# A nanobody interface on the molybdopterin synthase sulfur carrier subunit

The nanobody covered a patch of strands on the bacterial molybdopterin synthase sulfur carrier subunit, together with nearby loops and part of a helix. This surface mixed aromatic and aliphatic side chains with polar and charged ones.

Target sequence: MTLAMLYFAWVRETIGTGAETVDPPVDVATVAQLIDWLSDRSPAHAEALADRGRLRAAVDQRFVPLDATIDGAREVAIFPPVTGG

Starting nanobody: QVQLQESGGGLVQAGGSLRLSCTTSGFTFNIKGISWFRQAPGEEREFVGAIERRDGSTDYADSVKGRFTISRDNAKNTFYLQMNSLKTEDTAVYYCAAIVLLFGPPRDPDWYIYWGQGTQVTVSS

Predicted starting complex, target first:
């Protein structure tokens, strides 16, 4: 499935891009599983995504916990905790 | 991908006015609005103001309140920055940036991914 990834703040800096299109396999069903799968793309992804406690996510512009489904999602954002969020 | 293009920059005398445009295209993701930033030589990008696409709500930096107005034309996918009572301190490259995540701090450029190339505004005394 084609999925648009967005990365912000130090996550973006560490990965080296703020956006990319990926095609995860169908058995990648949650944000946490997506993060695990993305960690294998490069050393930069592995570094950026290593510590779940430093990460937050949104699916299709809705703030979600990392165990949330990505089934049917068009867009997933990964970013550090934000003020007010 | 979201693409943004600024236009309308130039040279203007202090006290004068200038209108910048930001045209958006290539929406794989619905943008929620745009923000204007500016950068003078040797300085970091500075928030100028933002507008939400849906309801037209605006926010402005204190340094430009009352002088600058942001508006939108949703039919043309275009946003505008009307700059009045320009001062030499307003000299900078002006950028528009797409708001694609409403949870991020709106005045922090680290929370923007898609930027225009910038347009130079020079205010002479």
């Amino acid at each position: 499935m084609t999925l648009a990834m967005l990365y912000f703040a130090w996550v973006r800096e560490t990965i080296g891009t703020g956006a990319e299109t990926v095609d995860p396999p169908v058995d990648v069903a949650t944000v946490a599983q997506l993060i695990d799968w993305l960690s294998d793309r490069s050393p930069a992804h592995a570094e950026a995504l290593a510590d779940r406690g430093r990460l937050r996510a949104a699916v299709d512009q809705r703030f979600v916990p990392l165990d949330a489904t990505i089934d049917g999602a068009r867009e997933v954002a990964i970013f550090p905790p934000v003020t007010g969020g | 991908q979201v693409q943004l293009q600024e236009s309308g920059g130039g040279l203007v005398q202090a006290g004068g006015s200038l209108r910048l445009s930001c045209t958006t295209s290539g929406f794989t993701f619905n943008i929620k609005g745009i923000s204007w930033f500016r950068q003078a030589p040797g300085e970091e990008r500075e928030f100028v103001g933002a507008i939400e696409r849906r309801d037209g709500s605006t926010d402005y930096a204190d340094s430009v309140k009352g002088r600058f107005t942001i508006s939108r034309d949703n039919a043309k996918n275009t946003f505008y920055l009307q700059m009045n009572s320009l001062k030499t301190e307003d000299t900078a490259v002006y950028y528009c940036a797409a708001i694609v995540l409403l949870f991020g701090p709106p005045r922090d450029p680290d929370w923007y991914i898609y930027w225009g190339q910038g347009t130079q505004v020079t205010v002479s005394s």

Residues are numbered sequentially along each chain, not by an antibody scheme. The target's strands supplied Leu6, Phe8, Glu75 and Phe79, its helix Trp10, Arg12 and Glu13, and its loops Ala9, Gln61, Phe63 and Val82. The starting nanobody met this surface mainly through CDR3. All structures, and all verdicts on whether a mutation helped, hurt or left binding alone, came from computation rather than measurement.

## The end of CDR3 and the neighbouring loops

Trial 1 changed the binder's Tyr112 to Pro, and predicted binding was far weaker than for the starting design. The tyrosine had only grazed target Phe8 and Arg12, yet the mutant could not be placed reliably on the target. Proline restricts the backbone and lacks an amide hydrogen, so it may have distorted CDR3.

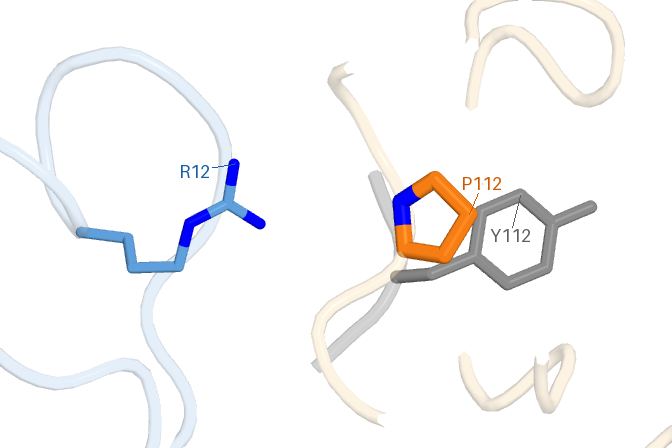
Tyr112 to Pro, with the binder's old side chain in gray, its new one in orange and target Arg12 in blue. These views use one predicted model apiece and draw its polar contacts as dashes; the text goes by what most predictions agree on, which may be fewer bonds.

Trial 2 combined Asp110 to Phe with Ile113 to Tyr, and this binder was predicted to bind far worse. Asp110 had formed a salt bridge with target Arg12 and backbone hydrogen bonds to Ala9 and Arg12, while Ile113 had rested against target Leu6, Phe8 and Gly18. No dependable complex emerged, and the loss could not be assigned to either mutation.

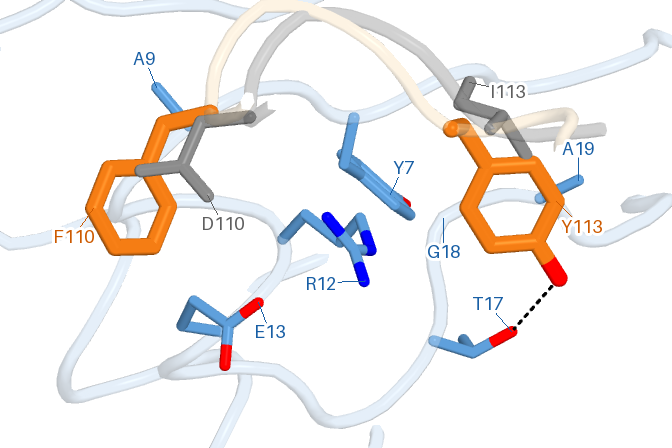
Asp110 to Phe and Ile113 to Tyr, with target Tyr7, Ala9, Arg12, Glu13, Thr17, Gly18 and Ala19.

In trial 3, mutating the binder's Ile113 to Ala made predicted binding much weaker. The binding geometry was again uncertain. A methyl group probably could not fill the space that isoleucine had occupied against target Leu6, Phe8 and Gly18.

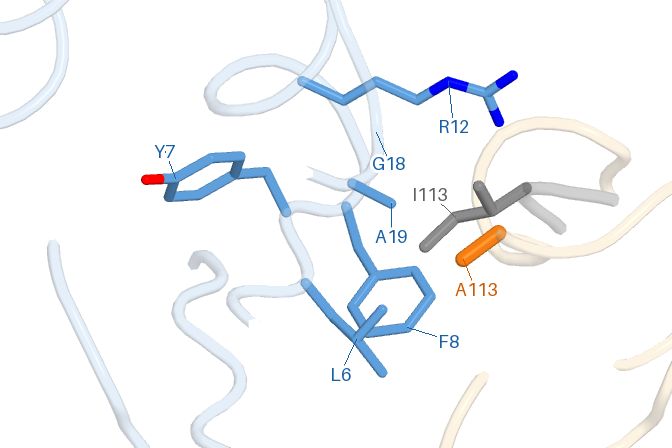
Ile113 to Ala, with target Leu6, Tyr7, Phe8, Arg12, Gly18 and Ala19.

Trial 4 paired Gly33 to Ala in CDR1 with Arg54 to Lys in CDR2, and predicted binding was far weaker. Neither original residue had touched the target consistently, and the mutant had no trustworthy placement, so contacts did not explain the result. The starting design remained the best design so far.

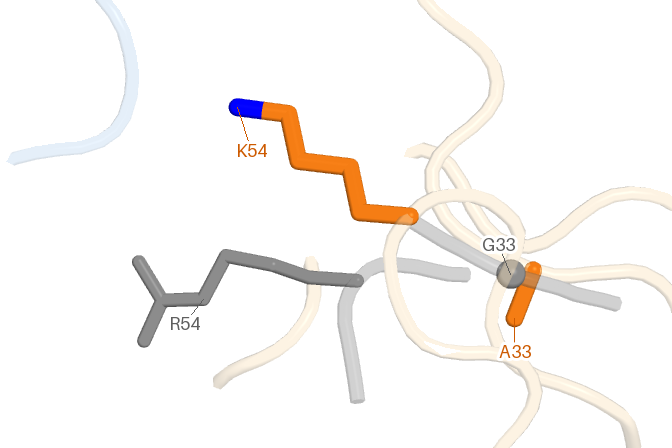
Gly33 to Ala and Arg54 to Lys, with no target residue near enough to be drawn.

## The target's polar residues and helix

Trial 5 changed the binder's Leu102 to Val, and the design was predicted to bind better. Both side chains merely brushed target Gln61, leaving no evident reason for the gain in the contacts. Val102 was carried forward.

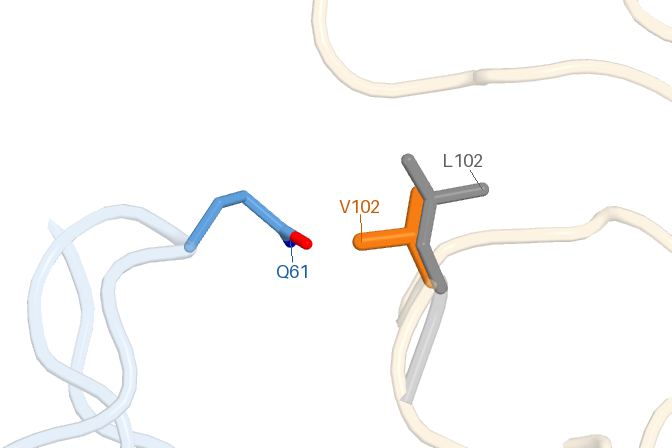
Leu102 to Val beside target Gln61.

In trial 6, Asn30 to Ser in CDR1 left predicted binding about the same. Serine, like asparagine, made only glancing contact with target Glu75, and the variant was set aside.

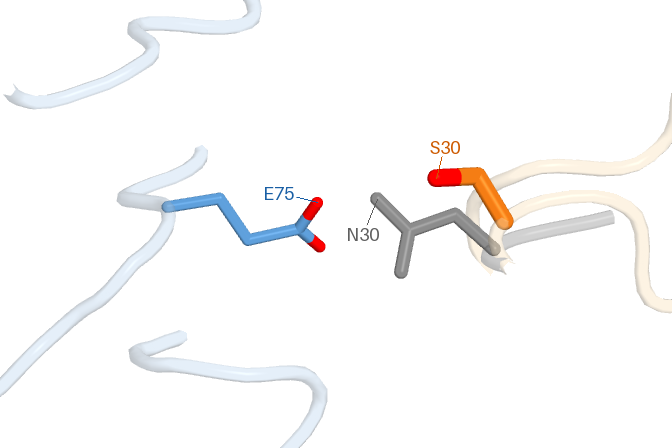
Asn30 to Ser beside target Glu75.

Trial 7 combined Asn30 to Ser with Asp110 to Tyr in the binder, and predicted binding was stronger. Asp110 had paired with target Arg12, but its negative charge also lay near target Glu13. Tyrosine gave up the salt bridge and the backbone bond to target Ala9 while keeping the backbone bond to Arg12. It lay against target Ala9, Trp10 and Glu13, and hydrogen-bonded to Glu13 and the Trp10 backbone.

The binder's Ser30 now hydrogen-bonded to target Glu75, and its Ile113 reached target Arg12. Since Ser30 alone had made little difference, tyrosine was the likelier source of the gain, although the two may have cooperated. Both mutations were carried forward.

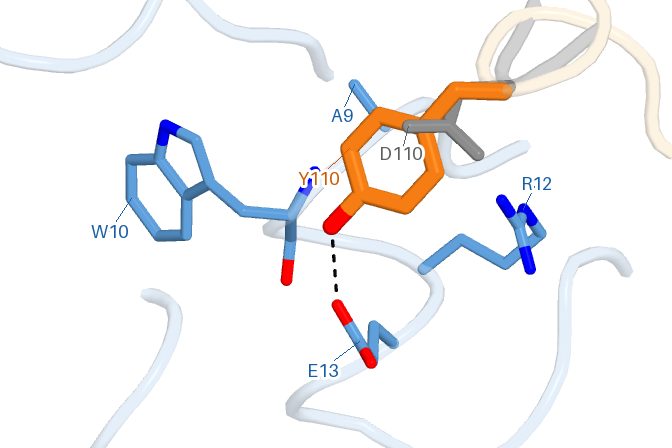
Asp110 to Tyr, with target Ala9, Trp10, Arg12 and Glu13.

## The hydrophobic face of the strands

With Gly104 to Leu in trial 8, the nanobody was predicted to bind far better. Glycine had scarcely reached target Val82, whereas leucine settled against target Phe8 and Phe79. Covering these rings with a nonpolar side chain plausibly explained the gain. Elsewhere, the binder's Phe29 gained contact with target Asp60, Gln61 and Glu75, its Val100 left target Phe8, and its Phe103 left target Gln61 and Arg62. Leu104 joined the best design so far.

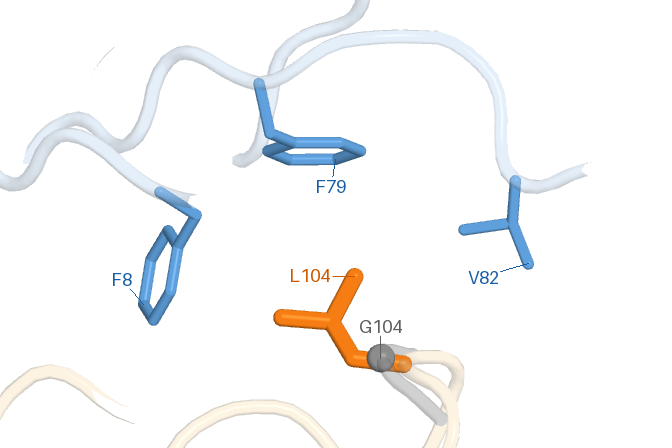
Gly104 to Leu, with target Phe8, Phe79 and Val82.

Trial 9, the binder's Tyr114 to Phe, left predicted binding essentially unchanged. Either ring lay against target Leu6 and Ala19, suggesting that the hydroxyl mattered little. The binder's Phe29 lost contact with target Asp60 and Arg74, and its Lys32 lost a hydrogen bond to target Gln61, at no apparent cost. Tyr114 was retained.

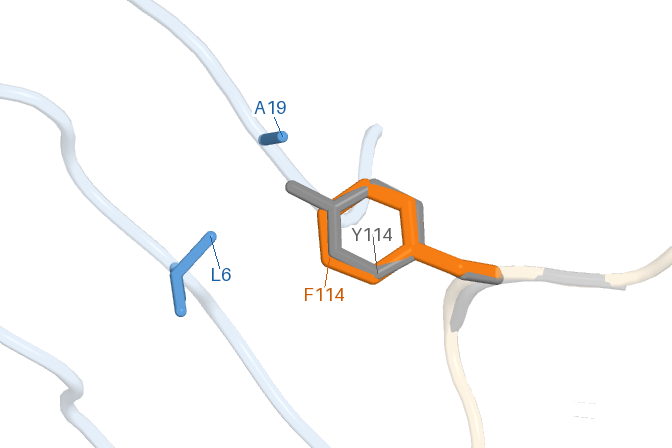
Tyr114 to Phe beside target Leu6 and Ala19.

Trial 10 changed the binder's Leu101 to Asn, and predicted binding became much weaker. Leucine had nestled against target Phe8, Ala58, Gln61 and Phe79, while asparagine only skimmed Ala58. The two are similar in size, but a polar amide was probably ill suited to this largely nonpolar spot. Renewed contact between the binder's Val100 and target Phe8 did not compensate, and Leu101 stayed.

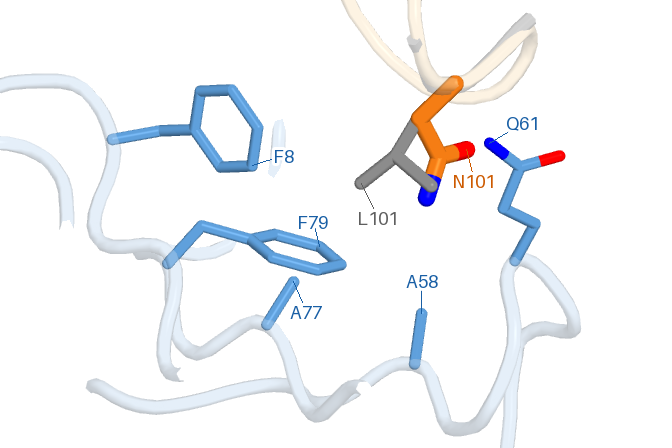
Leu101 to Asn, with target Phe8, Ala58, Gln61, Ala77 and Phe79.

## The helix at Trp10 and Glu13

In trial 11, Tyr110 to His gave a nanobody predicted to bind far worse. Histidine preserved the packing against target Ala9 and Glu13 and the hydrogen bonds to Arg12 and the Trp10 backbone. It lost the packing against Trp10 and the hydrogen bond to Glu13, suggesting that the smaller ring lacked tyrosine's reach.

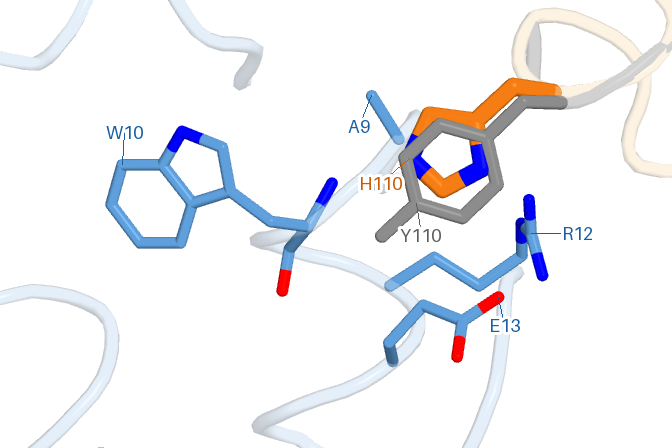
Tyr110 to His, with target Ala9, Trp10, Arg12 and Glu13.

Trial 12 took the binder's Tyr110 to Gly, and predicted binding was also far weaker. Only backbone hydrogen bonds to target Ala9 and Arg12 remained there, and these were apparently insufficient. The binder's Phe29 also lost target Asp60 and its Leu101 lost target Phe79, although its Val100 regained target Phe8. Tyr110 stayed in the best design so far.

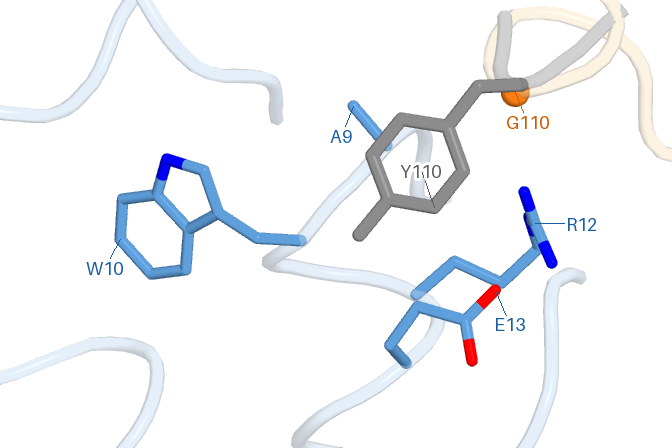
Tyr110 to Gly, with target Ala9, Trp10, Arg12 and Glu13.

## Where the strands meet the loops

Trial 13 changed Phe29 to Arg in CDR1, with little effect on predicted binding. Phenylalanine had lain across target Asp60, Gln61, Arg74 and Glu75. Arginine lost that packing and brought a positive charge near Arg74, while the backbone of the binder's Ser30 gained a hydrogen bond to target Gln61. Either the packing contributed little or the new bond offset its loss. The mutation was not kept.

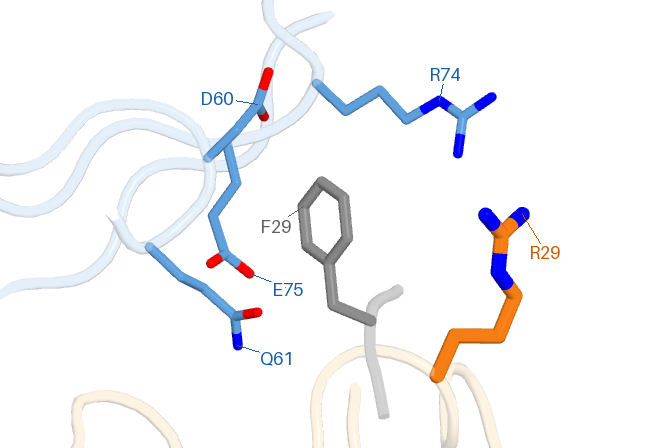
Phe29 to Arg, with target Asp60, Gln61, Arg74 and Glu75.

After Ile113 to His in trial 14, the nanobody was predicted to bind much worse. Histidine still met target Phe8 and Gly18 and added Ala19, but it lost isoleucine's contacts with Leu6 and Arg12. Together with the alanine result, this suggested a need for aliphatic bulk that a flat, polar ring could not supply. Ile113 was retained.

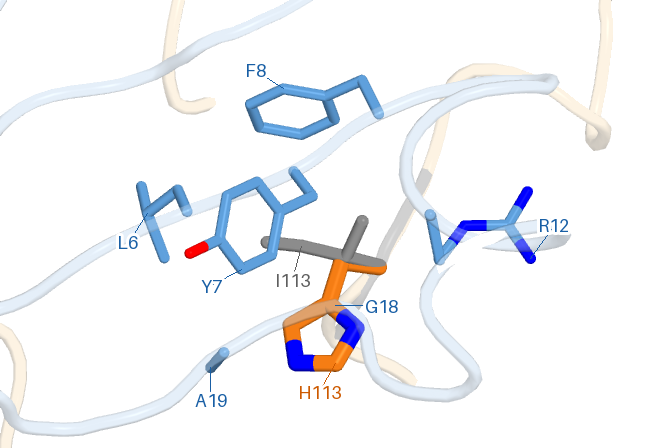
Ile113 to His, with target Leu6, Tyr7, Phe8, Arg12, Gly18 and Ala19.

Trial 15 combined Phe29 to Ser with Tyr110 to Asp in the binder, and predicted binding was weaker. Ser29 made no lasting contact with the target. Asp110 recovered the salt bridge to target Arg12 and the backbone bond to Ala9, but lost tyrosine's interactions with Trp10 and Glu13 and again put like charges close together. The binder's Leu101 lost target Phe79 and its Ile113 lost target Arg12, while its Ser30 and Val100 gained contacts with target Gln61 and Phe8, respectively.

The salt bridge may explain why the decline was milder than with histidine or glycine at position 110, though this trial did not separate its two mutations. Neither was kept.

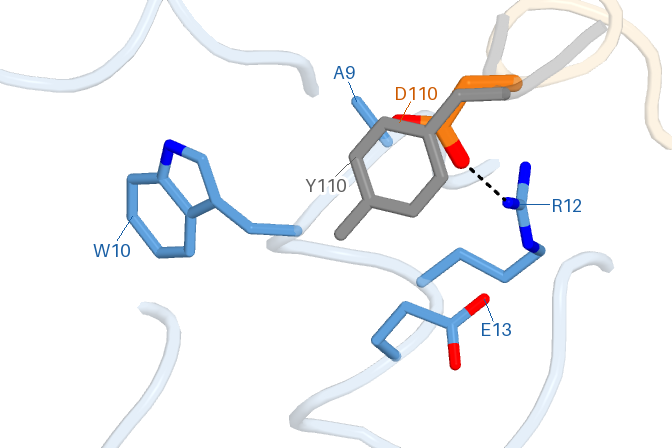
Tyr110 to Asp, with target Ala9, Trp10, Arg12 and Glu13.

Trial 16 changed the binder's Phe103 to Lys, and predicted binding held about steady. Lysine still leaned on target Phe63, presumably through its hydrocarbon stem, but no longer met Phe79. The binder's Ser30 gained a backbone hydrogen bond to target Gln61, and its Val100 regained target Phe8. Phe103 stayed.

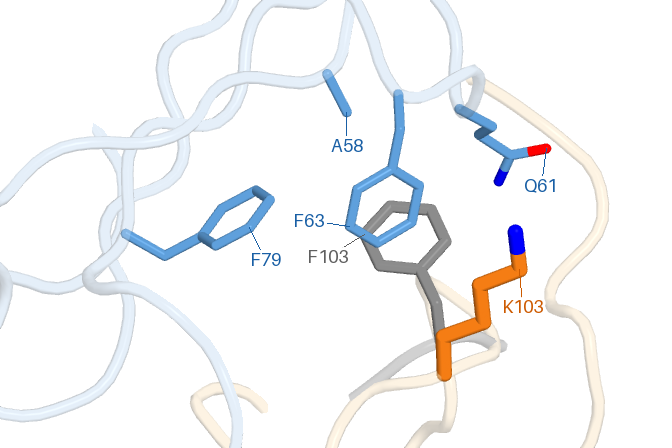
Phe103 to Lys, with target Ala58, Gln61, Phe63 and Phe79.

## The interface as a whole

The best design overall was that of trial 8, carrying Asn30 to Ser, Leu102 to Val, Gly104 to Leu and Asp110 to Tyr. It was predicted to bind far better than the start, and its interface was modelled with confidence.

Final nanobody: QVQLQESGGGLVQAGGSLRLSCTTSGFTFSIKGISWFRQAPGEEREFVGAIERRDGSTDYADSVKGRFTISRDNAKNTFYLQMNSLKTEDTAVYYCAAIVLVFLPPRDPYWYIYWGQGTQVTVSS

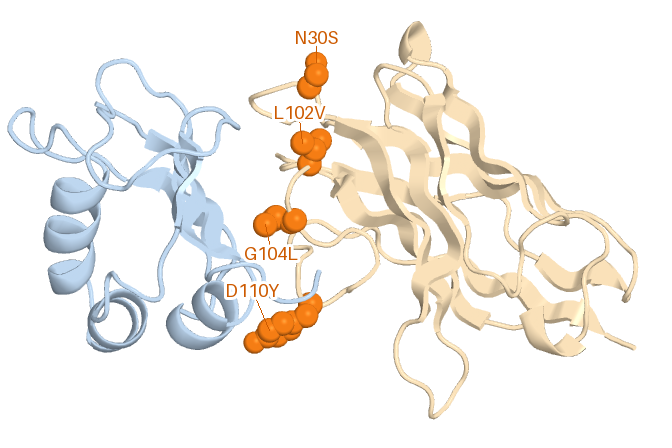
The final complex, with the target in pale blue, the binder in pale orange and side chains that differ from the start as orange spheres.

The predictions favored a CDR3 that covered target Phe8 and Phe79 with leucines at binder positions 101 and 104, and met target Leu6 and Phe8 with isoleucine at 113. The binder's Trp111 also lay on both target rings, though it was never varied. At binder position 110 they favored tyrosine, which could both pack along the helix and hydrogen-bond to target Glu13. Valine was preferred to leucine at 102, for unclear reasons.

Binder positions 29, 30, 103 and 114 tolerated the single mutations tried. The predictions argued against a polar amide at 101, glycine at 104, histidine or glycine at 110, proline at 112, and alanine or histidine at 113. Aspartate at 110 appeared less suitable than tyrosine, and the paired mutations at 33 and 54 were disfavored even though neither position had made steady contact with the target.